User: What is the target, and where does the binder sit on it?

Target: MSQLSKYLSAPYRDGARGPLAFDCYGLVIAVRHEVFGLPLLPSLGGVGRARLRANTVAYHDLKTGMNECAPEPGAIAAAFKGDYLEHVGVIVHLDGQLKVLDTNPGGPRIRPVRDFESCYQRVVYYR

Starting nanobody: QVQLVESGGALVQPGGSLRLSCAASGFTSKNYINRWYRQAPGKEREWVAGIVSIDGYTSYEDSVEGRFTISRDDARNTVYLQMNSLKPEDTAVYYCTKDVIEFSGPEPPRYWGQGTQVTVSS

Backbone model:
């Protein structure tokens, strides 16, 4: 929990990449790099939630270097509505269970993978 | 039933201090974040400060860091915002929240207080 407190305390701000605020993608790349030691993914120029089509194109370009996987710590949880990338989160291991850490304008949260999946039409995981 | 009640808002001169309180009742989760937000007339509500229940980790918006301190008194189930070196820009209605961090379901519940007015004016 203490490793994650920094991210849970930070407010949402569209286009934000940290350290004081994050949007959904900004949170994911920060946690992957800082908590899981994974390479820092491109910041995508602060592209925000309101540019859903641009986010989808940029994400597709990014994912050509990634592999689809089962939910595992450090994986991206990519949520789609049809062809559009609607939201992203990152898988963490908390209290013996896999959970998704994500943020949106309502603030950061952690919930079980199945609860995250119930909110979206389709969720795909990438490492 | 969760209730949050803010108090301590007042009119103060620039450079002055205030301590806001947020008393909570009816909340039972151990994993939560207390936050303070503020809203000035004609502006959107903005985040000010946060504190994580489990380890006391605190964070602040840039313009208040070094001047404001968020803290908790678990025995009284109360969160405080100590506001020092107040500026006219700090004039706003201040709201506290209590957000469940870990929640089973689509959205974690977020609880708000009614707000308390802080006015910084000479």
């Amino acid at each position: 929990m203490s490793q994650l407190s920094k991210y849970l305390s930070a407010p949402y701000r569209d286009g934000a990449r940290g350290p004081l605020a994050f949007d959904c993608y900004g949170l994911v790349i920060a946690v992957r790099h800082e908590v899981f030691g994974l390479p820092l993914l491109p910041s995508l120029g602060g592209v925000g939630r309101a540019r859903l089509r641009a986010n989808t194109v940029a994400y597709h370009d990014l994912k050509t270097g990634m592999n689809e996987c089962a939910p595992e710590p450090g994986a991206i949880a990519a949520a789609f509505k049809g062809d559009y990338l609607e939201h992203v989160g990152v898988i963490v291991h908390l209290d013996g269970q896999l959970k998704v850490l994500d943020t949106n304008p309502g603030g950061p949260r952690i919930r079980p993978v199945r609860d995250f999946e119930s909110c979206y039409q389709r969720v795909v995981y990438y490492r | 039933q969760v209730q949050l009640v803010e108090s301590g808002g007042a009119l103060v001169q620039p450079g002055g201090s205030l301590r806001l309180s947020c008393a909570a009742s009816g909340f039972t989760s151990k994993n939560y974040i207390n936050r303070w937000y503020r809203q000035a007339p004609g502006k959107e509500r903005e985040w000010v400060a946060g504190i994580v229940s489990i380890d006391g980790y605190t964070s602040y918006e840039d313009s208040v860091e070094g001047r404001f301190t968020i803290s908790r008194d678990d025995a009284r189930n109360t969160v405080y915002l100590q506001m020092n070196s107040l500026k006219p820009e700090d004039t706003a209605v201040y709201y506290c929240t209590k957000d469940v961090i870990e929640f089973s379901g689509p959205e974690p519940p977020r609880y708000w207080g009614q707000g308390t007015q802080v006015t910084v004016s000479s």

Advisor: The target is a peptidoglycan endopeptidase from Pseudomonadaceae. The site joins its N-terminal helix, including S5, L8 and S9, to a strand from P108 to P112 and nearby loops. The nanobody's CDR1 and CDR2 face the helix, while CDR3 pairs with the strand. Numbering is sequential along each chain, not an antibody scheme. All structures and binding effects here are computed, not measured.

User: What does I33L do to the nanobody?

Advisor: Predicted affinity decreases. I33 in CDR1 rests against target L8, and the leucine variant has no reliable pose. Both residues are hydrophobic, so their different branching may matter. The starting design remains the current lead.

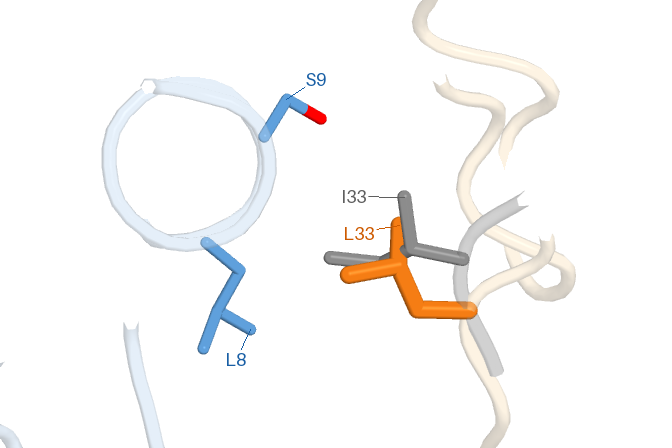
I33L is shown near target L8 and S9, with the old side chain gray, the new one orange and target residues blue. Each close-up shows one of several predicted models, with close polar atoms joined by dashes; the text follows the consensus of the predictions, so the two can differ.

User: What about I54L with Y57A?

Advisor: The pair is disfavored by the calculation. In CDR2, I54 touches target M1, and Y57 covers target S5, K6 and S9. The variant cannot be placed confidently. Losing the aromatic ring plausibly costs packing, but neither edit is isolated.

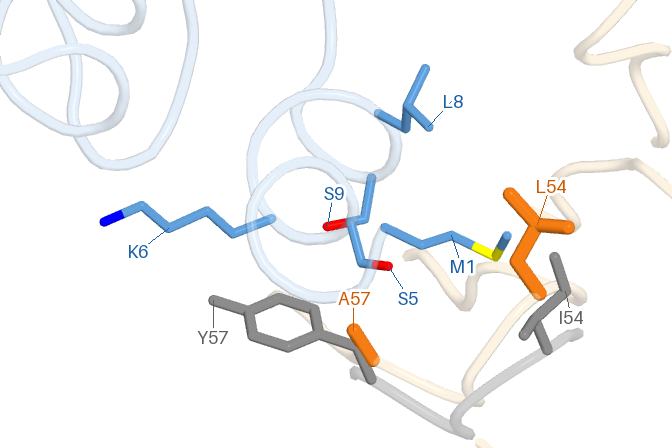
I54L and Y57A are shown with target M1, S5, K6, L8 and S9.

User: And D55Q?

Advisor: It is expected to reduce affinity. D55 in CDR2 sits against target S2 and hydrogen-bonds to target S5. With glutamine the pose is uncertain; a short, negatively charged acceptor may better suit the start of this helix.

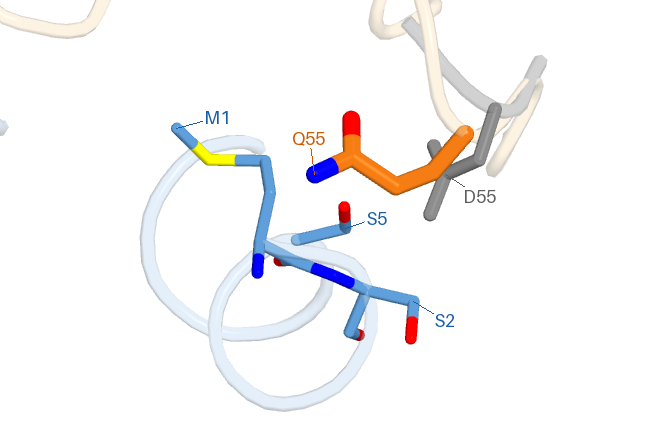
D55Q is overlaid on the earlier pose beside target M1, S2 and S5.

User: How do D99Q and E107Y fare together?

Advisor: They are predicted to impair binding. In CDR3, D99 has no stable target contact, and E107 only grazes target R109 and R111. No dependable pose emerges, and these sparse contacts do not explain the loss.

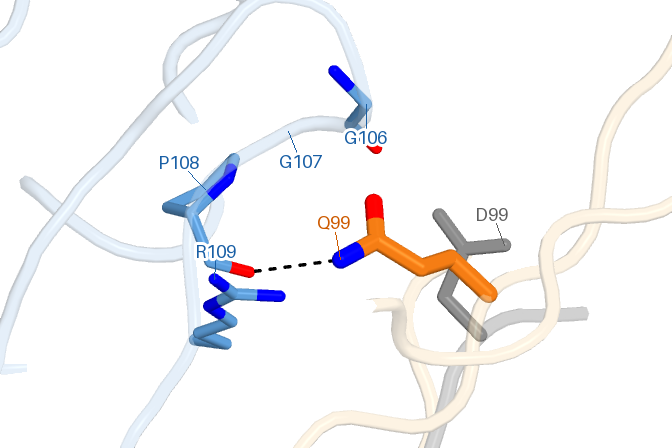
D99Q is shown with target G106, G107, P108 and R109.

User: What happens with Y57E and E102Y?

Advisor: This round is computed to be unfavorable. It removes both the binder's Y57 ring from the helix and the salt bridge from its E102 to target K99, leaving the placement unresolved. Either loss could outweigh any relief of repulsion between E102 and target D95.

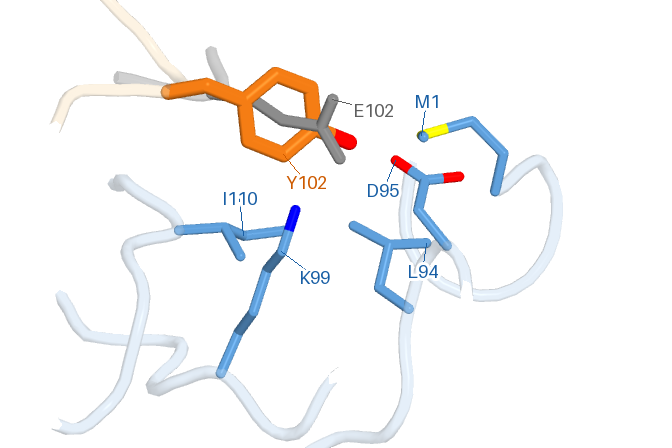
E102Y is shown with target M1, L94, D95, K99 and I110.

User: And R35L?

Advisor: Predicted affinity decreases, so the starting design is still the current lead. R35 in CDR1 hydrogen-bonds to the backbone of target L8. A leucine side chain cannot do that, which may explain why the variant lacks a convincing pose.

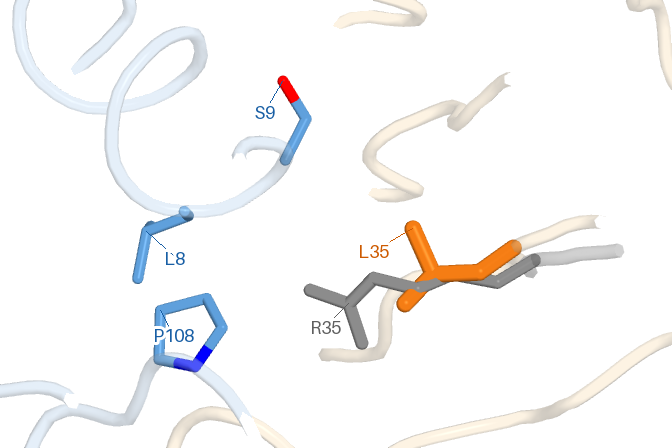
R35L is shown with target L8, S9 and P108.

User: What does D99Q do alone?

Advisor: Predicted affinity increases, making this the current lead. Where aspartate had no steady partner, Q99 packs against target G107 and hydrogen-bonds to the backbone of target P108. Its longer reach and donor group probably help. Binder S104 now meets target D115, the G105 backbone switches from target D115 to R111, and the P106 backbone bonds to target R109. This points to E107Y as the liability in the earlier pair.

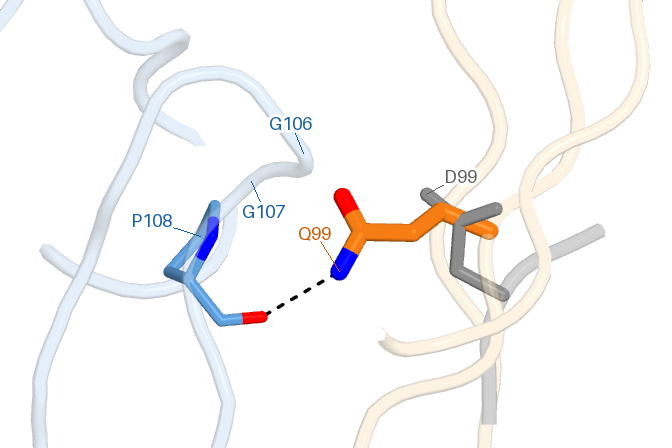
D99Q is shown with target G106, G107 and P108.

User: What about G105S?

Advisor: The calculation disfavors it. Binder G105 makes a backbone hydrogen bond to target R111, whereas serine holds no lasting contact. This part of CDR3 may need a conformation that glycine adopts more easily.

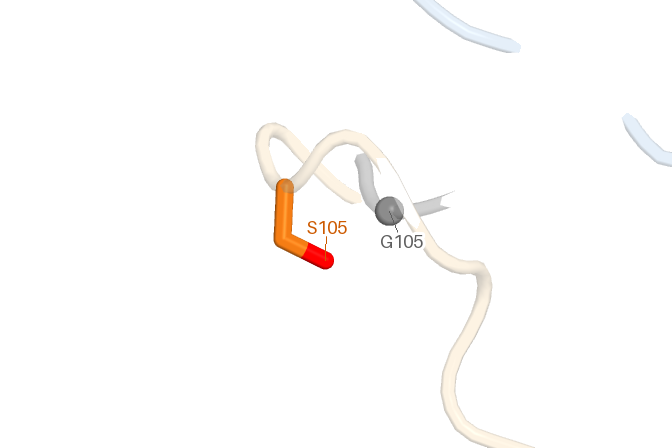
G105S is shown with no target residue close enough to draw.

User: And N31F with V52L?

Advisor: Together they are expected to enhance affinity, and both join the current lead. N31 in CDR1 had no steady contact, but F31 lies against target M1 and L8. In CDR2, L52 touches target S5 and L8, where valine touched S5 and S9. Binder I33 shifts from target L8 to S9, while binder R35 and S59 lose hydrogen bonds to target L8 and S9, respectively. Added hydrophobic burial seems to outweigh those losses, though neither edit can be credited alone.

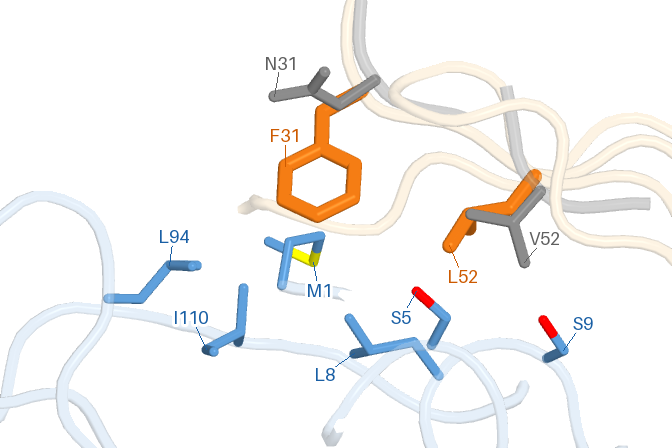
N31F and V52L are shown with target M1, S5, L8, S9, L94 and I110.

User: How does F31Y compare?

Advisor: It is predicted to impair binding. The ring leaves target M1 and L8 to contact and hydrogen-bond with target D95. Bonds from binder R35 to the target S9 backbone and from binder G105 to target R109 also disappear. The new polar contact apparently does not repay these losses.

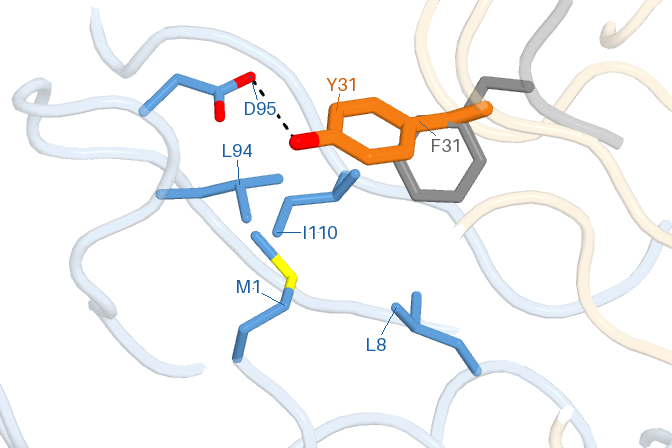
F31Y is shown with target M1, L8, L94, D95 and I110.

User: What about L52S with R110Y?

Advisor: Predicted affinity decreases sharply. Binder L52 covers target S5 and L8, and R110 in CDR3 leans on target G106; the variant has no trustworthy pose. Small, polar serine may leave the helix poorly covered, but replacing the arginine could matter too.

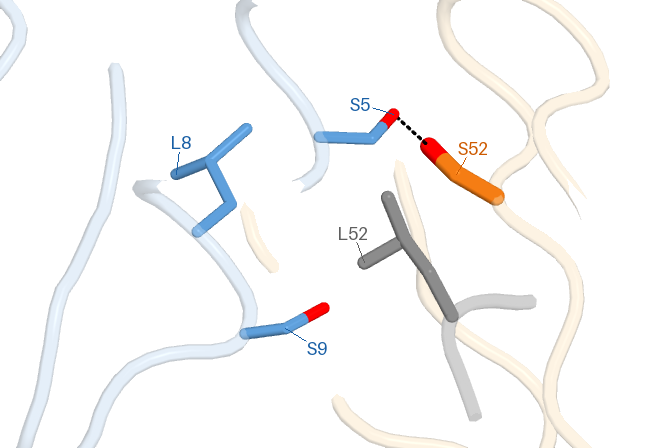
L52S is shown with target S5, L8 and S9.

User: And Q99N?

Advisor: It is computed to be unfavorable. The shorter amide bonds to the backbone of target G106, giving up glutamine's contacts with target G107 and P108. Although binder I101 gains packing against target L8 and R109, reach at position 99 appears more important.

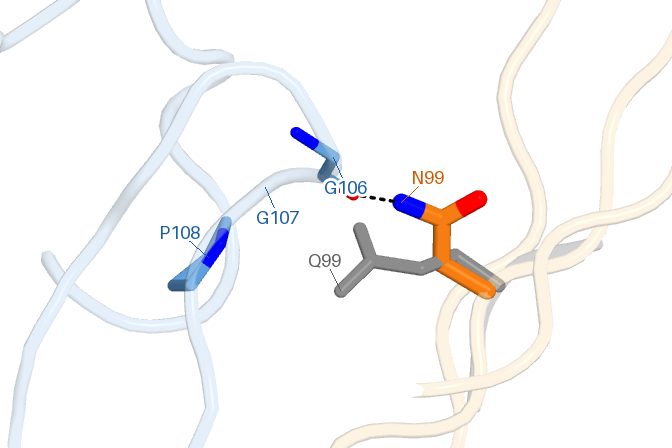
Q99N is shown with target G106, G107 and P108.

User: What if Q99N comes with I101Q?

Advisor: That is expected to reduce affinity greatly. In the current lead, Q99 meets target G107 and P108, and I101 pairs backbone to backbone with target I110. The variant's pose is unresolved. The drop exceeds that of Q99N alone, implicating I101Q, perhaps because a hydrophobic, beta-branched residue supports the strand pairing.

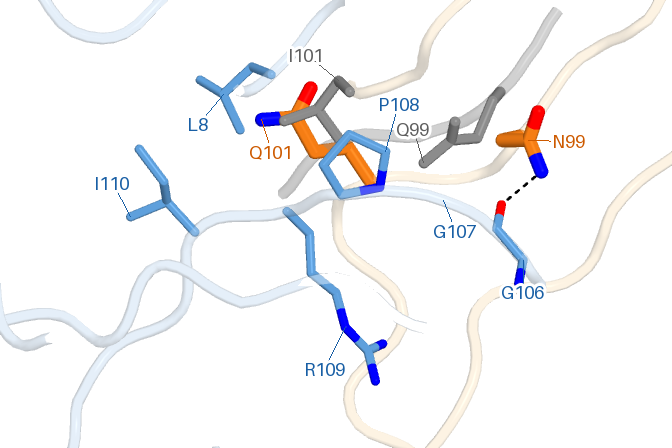
Q99N and I101Q are shown with target L8, G106, G107, P108, R109 and I110.

User: What does D55L do?

Advisor: It is strongly disfavored by the calculation. Leucine cannot keep the hydrogen bond from binder D55 to target S5, and no reliable placement results. Since glutamine is also disfavored, aspartate's charge or size probably matters beyond simple polarity.

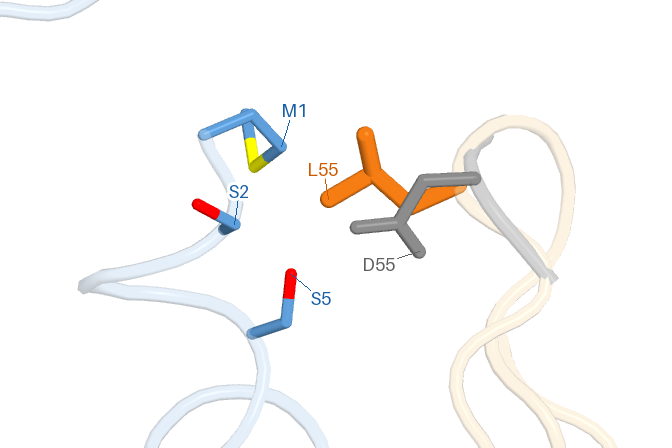
D55L is overlaid on the earlier pose beside target M1, S2 and S5.

User: How about I33V with S59L?

Advisor: The pair is predicted to improve binding, and both edits enter the current lead. S59 in CDR2 only brushed target S9, whereas L59 nestles against target S9, A10 and L20. Binder I33 packed against target S9, while the smaller valine just skims L8 and S9. Binder R35 gains bonds to the backbone of target L8 and A10, and binder I101 gains contact with target L8. Leucine may fill spare space while valine makes room for its neighbors, but their effects are not separated.

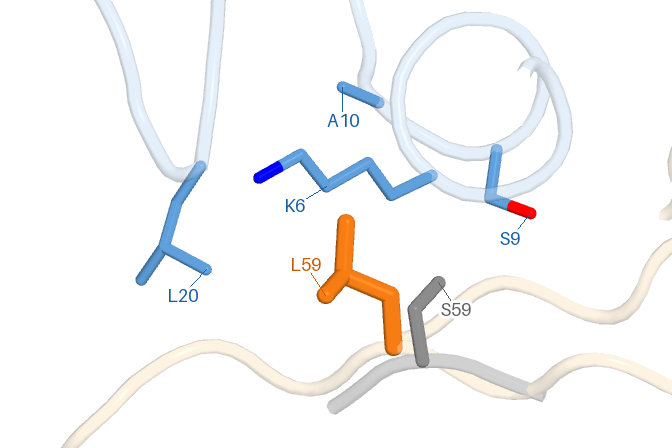
S59L is shown with target K6, S9, A10 and L20.

User: And D55L in this background?

Advisor: Predicted affinity again decreases steeply, and the current lead stands. Binder D55 still bonds to target S5, and with leucine the pose is again uncertain. The added packing nearby does not seem to compensate.

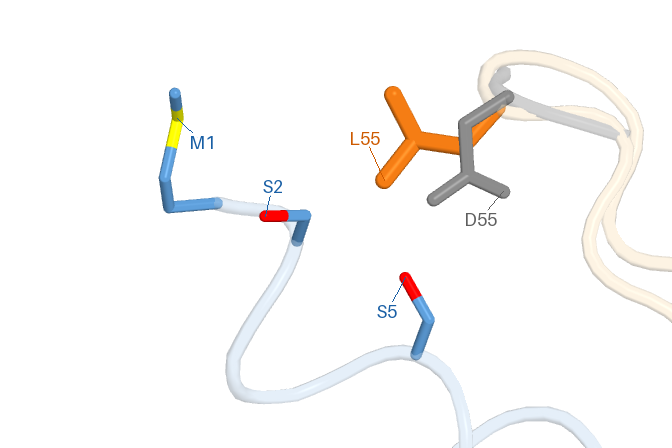
D55L is superimposed on the earlier pose with target M1, S2 and S5.

User: Which design ranks highest overall?

Advisor: The one carrying N31F, I33V, V52L, S59L and D99Q. Its predicted binding is far better than the start's, and its interface is modelled with confidence.

Its sequence is: QVQLVESGGALVQPGGSLRLSCAASGFTSKFYVNRWYRQAPGKEREWVAGILSIDGYTLYEDSVEGRFTISRDDARNTVYLQMNSLKPEDTAVYYCTKQVIEFSGPEPPRYWGQGTQVTVSS

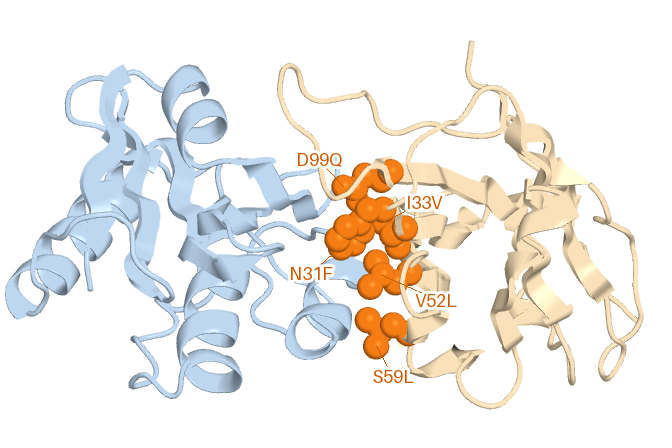
The whole complex is shown with the target pale blue, the binder pale orange and side chains that differ from the start as orange spheres.

User: What does this target want from a binder?

Advisor: The predictions favor hydrophobic cover over the target's helix and adjoining loops. Binder F31 and L52 meet target L8, binder Y57 lies along the helix, binder L59 reaches target A10 and L20, and framework W47 rests on target P11. Polar anchors accompany this packing: aspartate at binder position 55 for target S5, and arginine at 35 for the target backbone from L8 to A10.

Along the strand, they favor a long amide at binder position 99, isoleucine at 101 and glycine at 105. Binder I101 and F103 pair with the backbone of target I110, while binder E102 and E107 form salt bridges with target K99 and R109.

They disfavor replacing the binder's polar anchors with leucine, swapping D55 for glutamine, shortening Q99, adding a hydroxyl to F31, or placing leucine at 33 or serine at 105. Small or polar replacements at binder positions 52, 57 and 101 also look unfavorable, though that evidence comes from paired edits.